# Changing a minibinder against a Psychrobacter DUF192 protein

The target is a DUF192 domain-containing protein from Psychrobacter.

Target sequence: MTKTVLGDLNLYKANSFLSRLKGLLFTKELKTNSCILIIPCGSVHTIGMRYAIHILFLSKNNTILAIKNNLKPNRFCLGPRATYKVVELSAESEEIPLDVIGKKFSEDQL

Starting minibinder: MEEFESEEEEIEVISSLIGVSSGVIRNILQIVIEKYDENKLYEVDLKSLYKILKASENDLSEEDKKIVKLMIKFLKKELN

Co-folded model of the target and the binder:
């Protein structure tokens, strides 16, 4: 469990191996208490996905730069220039409140 | 290109390149988006992205052109 501004989440880090597993999300949706962290990353695509996602765009220091709720399948979303990390959650989760923009996503080293 | 063993492997590699190549796509989008703001996020449907990249491909450096051609090929497959 990772302590975040959204509560305690099961955080799954993506790397070259787990980036291949992102394609497998076509068949399985994340649980509402889980998220995927992608580093380095400046943009998100939902090509071939079967469900919508919520996205946080983070700086290197875990500052929340922007939020995109309910990104539908087969879309592309480019984050602010300073984006270095992306966090994805299932859209079955509650929408991410926009008032957390500017806060740190987690005090933990990600 | 000759390093890919299958169409599935090629698609997976190209999908990862879209994520990593956000700098190239950002440079193209900042030209075509009126009043582009680097501090905002921008959502684009895949058909629009395909058209934007097709219109821009011949105006790029040879390095960027190679990346954009791969993305165009991938998007064409996913839109069919």

All structures and binding outcomes here are computational predictions, and none has been measured.

## Helix 1, the strand and helix 3

The first design combines E12Y, S15H and V44W. In binder helix 1, Glu12 grazes target Arg20 and Leu21, and Ser15 grazes target His45, while Val44 in the binder's strand shares a backbone hydrogen bond with target Phe76. Together the changes are predicted to weaken binding greatly, and the binder can no longer be placed reliably. Larger rings may crowd the interface, but no single change can be blamed.

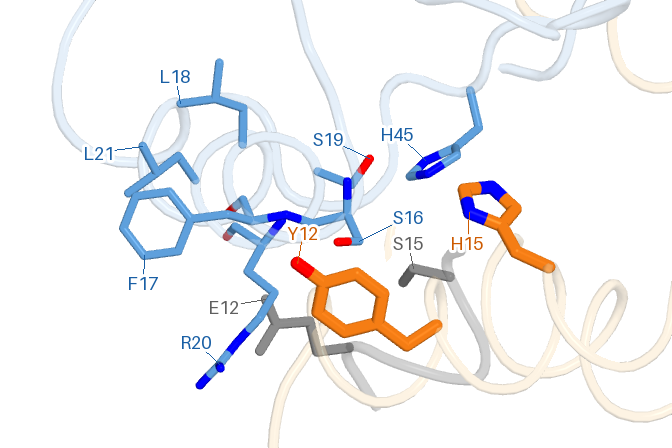
E12Y and S15H near target Arg20, Leu21 and His45, with old side chains gray, new ones orange and target residues blue. In every panel, a dashed line is a polar contact in that particular model; some don't hold up in repeat predictions, and the text doesn't count them.

D45S replaces a strand aspartate that lies against target Arg75 and forms a salt bridge with it. The design scores far below the start, which is still the reference. No dependable pose emerges; serine probably offers the arginine too little charge and reach.

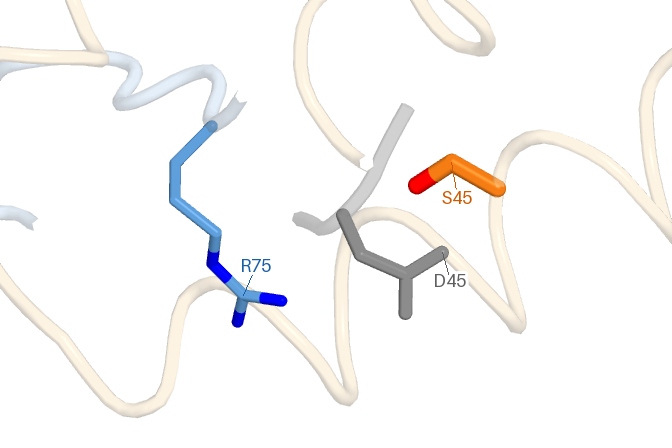
D45S beside target Arg75.

In binder helix 3, E78Y puts a ring where glutamate rests on target Ile47. This is computed to be strongly unfavorable. The docking becomes uncertain, perhaps because a rigid ring cannot fit where a flexible chain does.

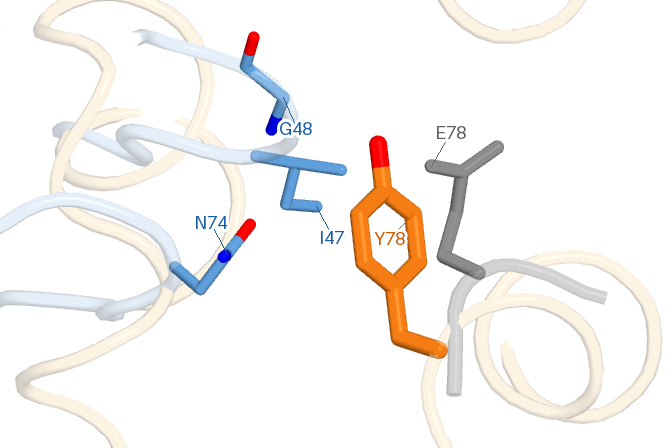
E78Y with target Ile47, Gly48 and Asn74.

Y42F removes the hydroxyl from a strand residue whose backbone hydrogen-bonds to that of target Leu78. The change is expected to enhance affinity, and this design becomes the reference. Phe42 keeps the backbone bond, while binder Asp45 loses its packing against target Arg75. These contacts do not explain the gain.

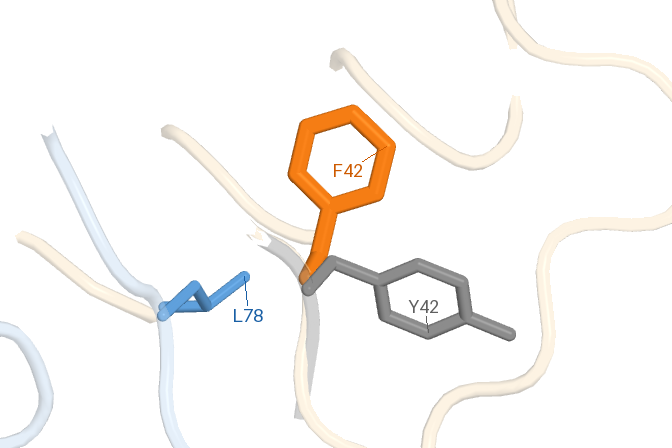
Y42F next to target Leu78.

## Helix 1 and the loop before the strand

In the new reference, binder Ser15 sits against target His45 and hydrogen-bonds to it. S15N, which swaps its hydroxyl for an amide, is predicted to weaken binding sharply. The binder finds no convincing position, suggesting that polarity is not enough and the site needs something as small as serine.

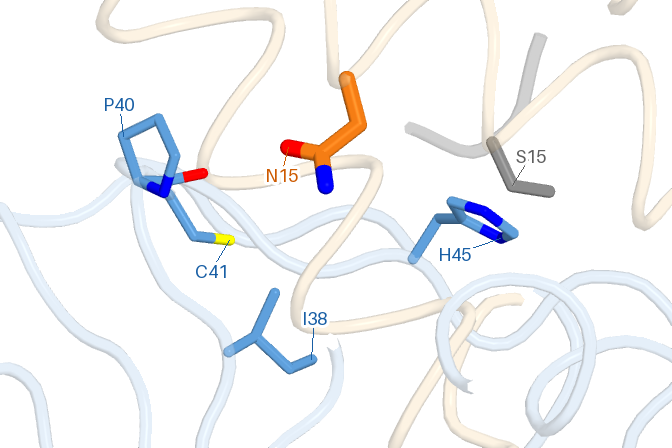
S15N near target Ile38, Pro40, Cys41 and His45.

E12R reverses the charge of a glutamate that now contacts target Ser19 and Arg20, forming a salt bridge with the latter. The design scores level with the reference and is not kept. Arg12 only brushes target Arg20 and Leu21, so the salt bridge seems to contribute little.

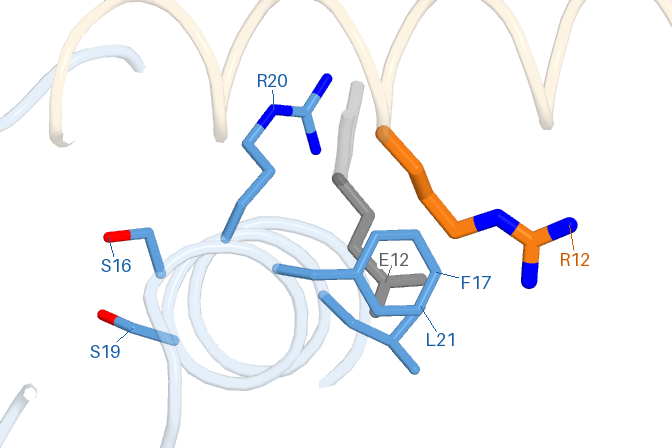
E12R beside target Ser19, Arg20 and Leu21.

E12G takes away the same side chain from its place against target Ser19 and Arg20. Predicted binding is essentially unchanged, and the reference stands. Glycine makes no lasting target contact, which again suggests a dispensable side chain. Ion pairs often yield little net energy, because both partners give up water to form them.

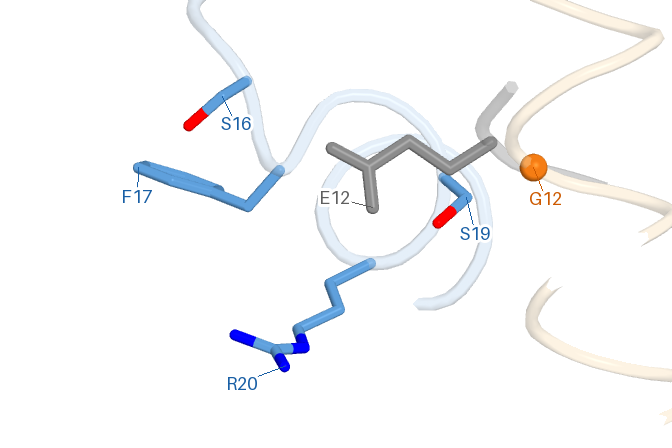
E12G near target Ser16, Phe17, Ser19 and Arg20.

In the binder's loop, L41T shortens a leucine that touches target Phe57, Ala66, Lys68 and Cys77. The computed effect is neutral, and leucine is retained. Threonine still reaches target Phe57 and Cys77, and binder Glu43 gains contact with that cysteine, which may compensate. Binder Glu12 loses its salt bridge.

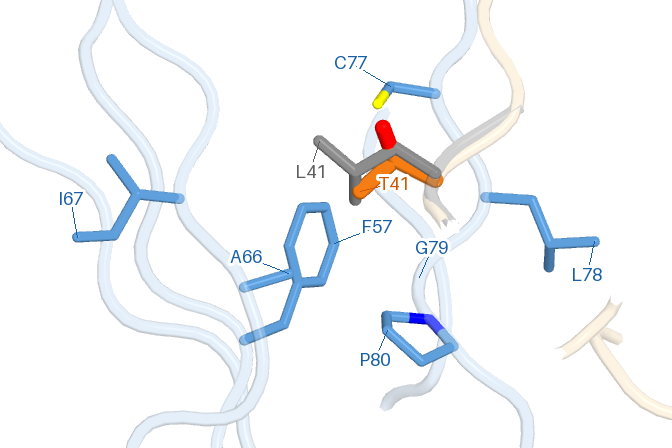
L41T with target Phe57, Ala66 and Cys77.

## Around target Gly42 and Leu78

R26M changes a helix 1 arginine that lies along target Leu78 and Arg81 and hydrogen-bonds to the backbone of target Gly79 and Pro80, despite the like charge of Arg81 nearby. A large reduction in affinity is expected. Methionine contacts target Gly42, Leu78 and Arg81 but cannot donate those hydrogen bonds. Also lost are the backbone bond from binder Gly19 to target Gly42, the contact of binder Leu41 with target Cys77, and binder Glu12's salt bridge. The arginine's anchoring apparently outweighs any repulsion.

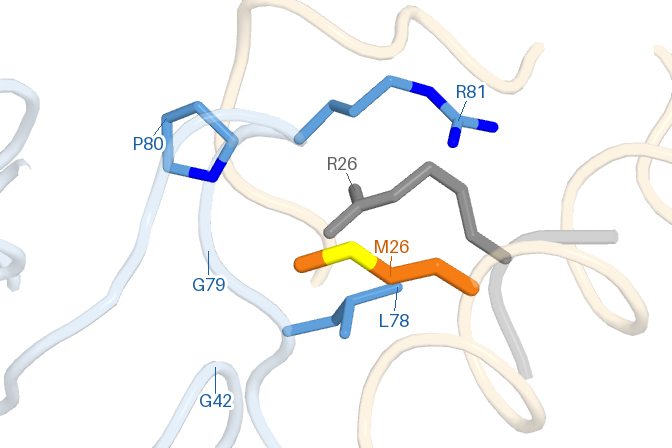
R26M among target Gly42, Leu78, Gly79, Pro80 and Arg81.

G19N adds a side chain where binder helix 1 hydrogen-bonds, backbone to backbone, with target Gly42. It scores far below the reference, with no trustworthy placement. So close an approach probably leaves room only for glycine.

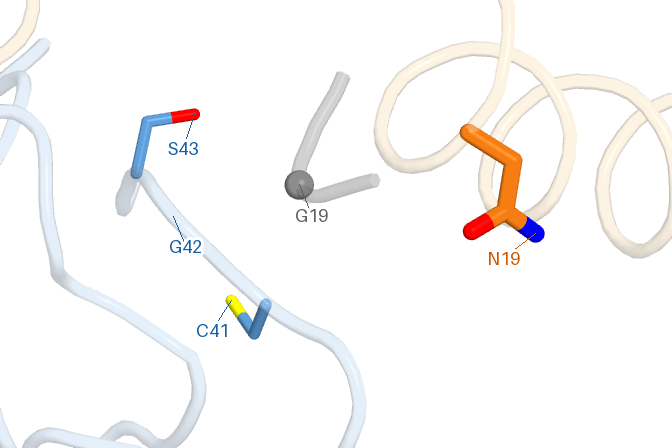
G19N beside target Cys41, Gly42 and Ser43.

F42I trades the strand's phenyl ring for a beta-branched chain, at the residue paired with target Leu78. This is computed to be unfavorable. The backbone pairing survives, while binder Ser15 gains a backbone hydrogen bond to target His45 and binder Glu12 loses its salt bridge. Since that bridge appears dispensable, the contacts offer no clear cause; the ring may instead support the binder's own fold.

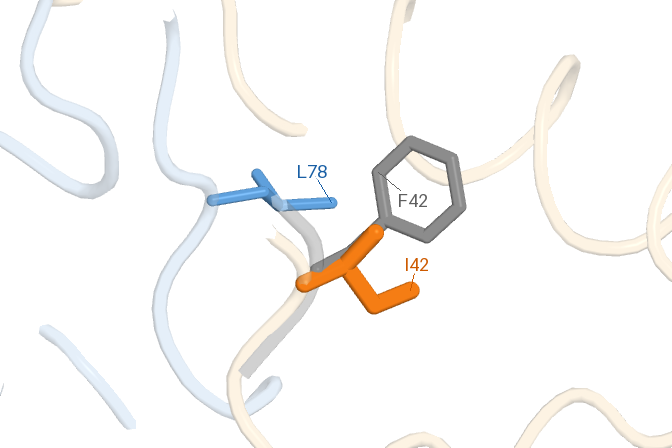
F42I next to target Leu78.

## The helices facing target Leu21 and Ile47

I11L, L46I and E78K come together in one design. Binder Ile11 has no persistent target contact, Leu46 in helix 2 touches target Ile47, Asn74 and Arg75, and Glu78 leans on the same Ile47. The combination is predicted to strengthen binding, and all three changes enter the reference.

Leu11 now reaches target Leu21, Ile46 keeps its neighbors and adds a backbone hydrogen bond with target Asn74, and Lys78 still meets target Ile47. Binder Glu12 leaves target Arg20 and touches target Leu18, and binder Ser16 bonds to the backbone of the target's Ser16. The added packing and hydrogen bonds could both help, but the credit cannot be divided among the changes.

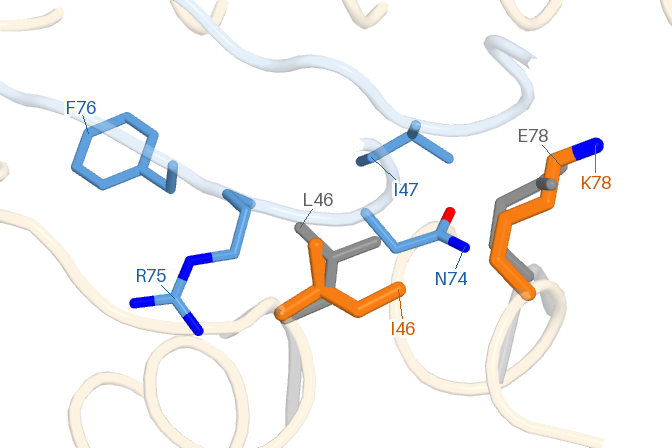
L46I and E78K with target Ile47, Asn74, Arg75 and Phe76.

F74Y adds a hydroxyl to the helix 3 ring that rests against target Ile47. Expected affinity falls steeply, and the complex has no well-defined arrangement. A polar group may be costly to bury at this hydrophobic contact, or may simply not fit.

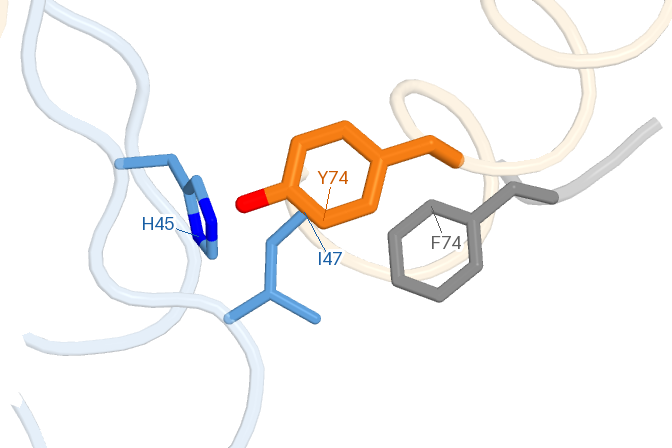
F74Y near target His45 and Ile47.

## The loop and the middle of helix 1

K40E reverses a charge in the binder's loop, where lysine only skims target Leu78, Gly79 and Pro80. It scores about the same as the reference and is left behind. Glutamate is equally peripheral, which probably explains the indifference. The hydrogen bond from binder Ser16 disappears without evident cost.

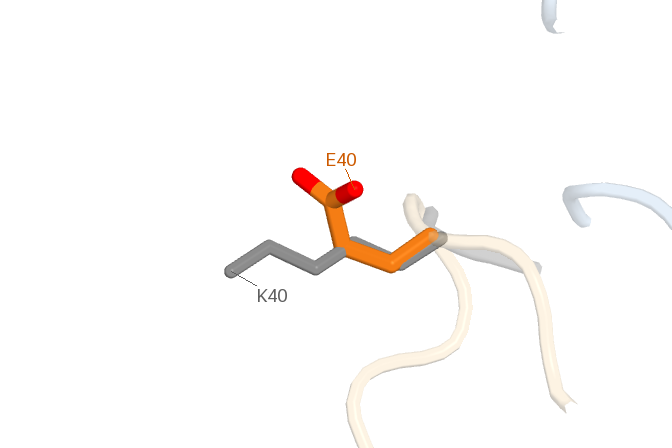
K40E, with no target residue close enough to be drawn.

S15T adds a methyl group to the serine that touches and hydrogen-bonds to target His45. The change is computed to be highly unfavorable, leaving the binding mode unresolved. Threonine retains a hydroxyl, so, as with asparagine, lack of space is the likely problem.

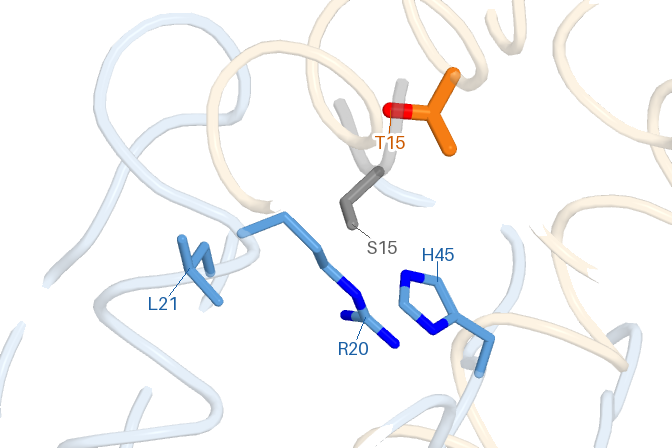
S15T with target Arg20, Leu21 and His45.

S16H replaces the neighboring binder serine, which hydrogen-bonds to the backbone of target Ser16. This design scores above the reference and takes its place. His16 gives up that bond and makes no consistent target contact, so the interface does not account for the improvement.

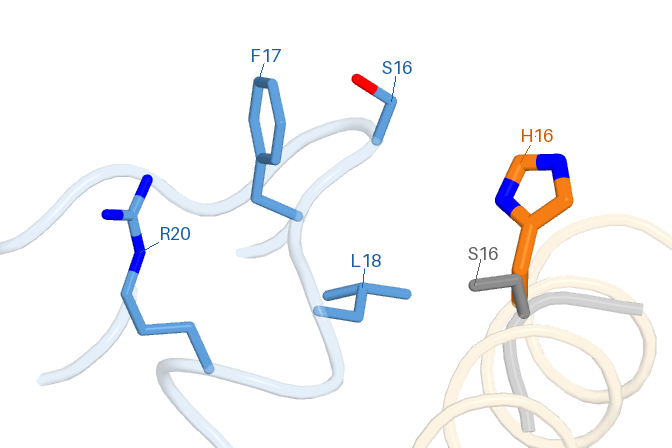
S16H near target Ser16, Phe17, Leu18 and Arg20.

## Against target Phe76 and Ile47

I18S puts a small polar residue in helix 1, where isoleucine nestles against target Ser43, His45 and Phe76 and bonds to that serine through its backbone. Binding is predicted to weaken greatly. Ser18 makes only glancing contacts, binder Ser15 loses its hold on target His45, and binder Leu41 leaves target Cys77. New contacts from binder Ile14 to target Arg20 and Leu24, and from binder Leu17 to target Ser43, suggest that the helix shifts without its hydrophobic support.

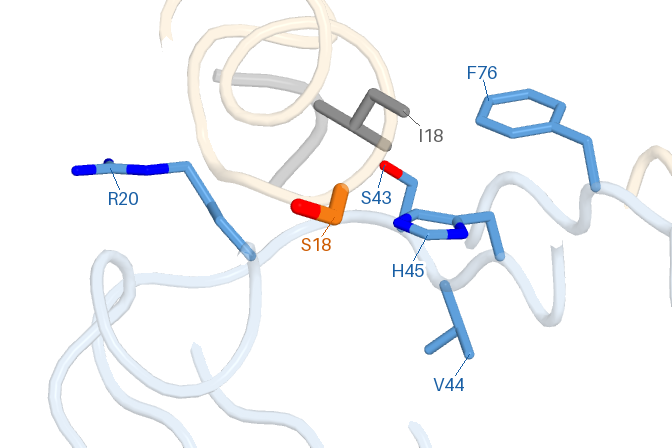
I18S with target Ser43, His45 and Phe76.

F74Q exchanges the binder ring on target Ile47 for a flexible amide. The design scores far below the reference and cannot be docked with any certainty. Taken with the tyrosine result, this suggests that the position needs a fully nonpolar side chain.

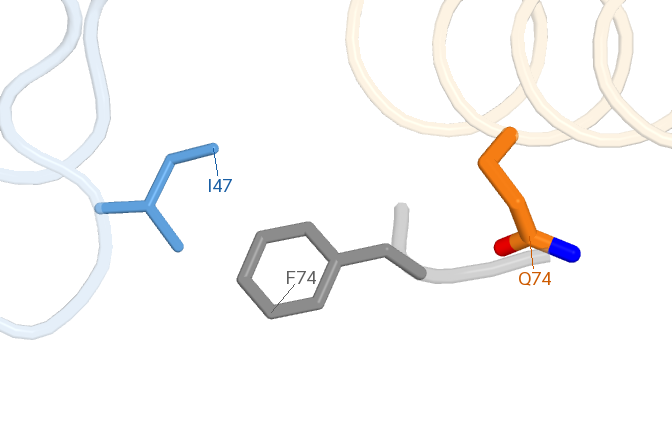
F74Q beside target Ile47.

## The whole interface

The best design carries I11L, S16H, Y42F, L46I and E78K. It scores far above the start, and its interface is predicted with confidence.

Final sequence: MEEFESEEEELEVISHLIGVSSGVIRNILQIVIEKYDENKLFEVDIKSLYKILKASENDLSEEDKKIVKLMIKFLKKKLN

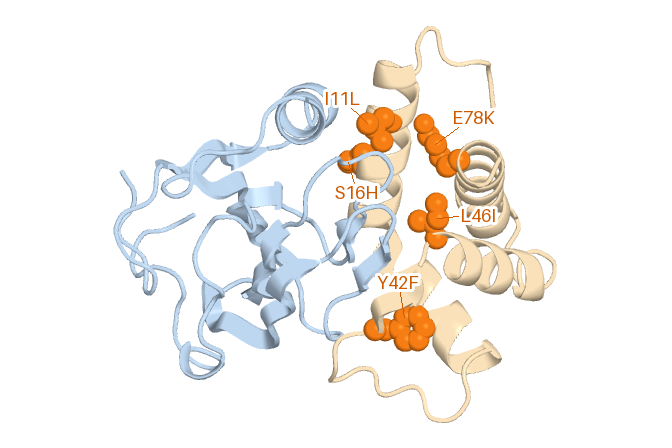
The final complex, with the target pale blue, the binder pale orange and side chains that differ from the start as orange spheres.

The predictions favor a binder that pairs its backbone with the target's, here through Phe42, Val44 and Ile46 to target Leu78, Phe76 and Asn74. Phenylalanine is preferred to tyrosine or isoleucine at position 42. Acidic binder residues flank this pairing: Glu38 faces target Arg81, Glu43 faces target Lys68 and Arg75, and Asp45, the only one tested, also meets Arg75 and is much preferred to serine.

On the binder's helices, the predictions favor small residues where the chains come close, with Ser15 at target His45 and Gly19 at target Gly42. They favor nonpolar bulk at Ile18 and Phe74, against target Phe76 and Ile47, and Arg26 to donate hydrogen bonds to the target's backbone. Position 78 appears to accept a long flexible chain of either charge, while positions 12, 40 and 41 tolerate the single changes tried. The changes to avoid, on these predictions, are enlarging 15 or 19, making 18 or 74 polar, removing the donors at 26 or the carboxylate at 45, and placing tyrosine at 78.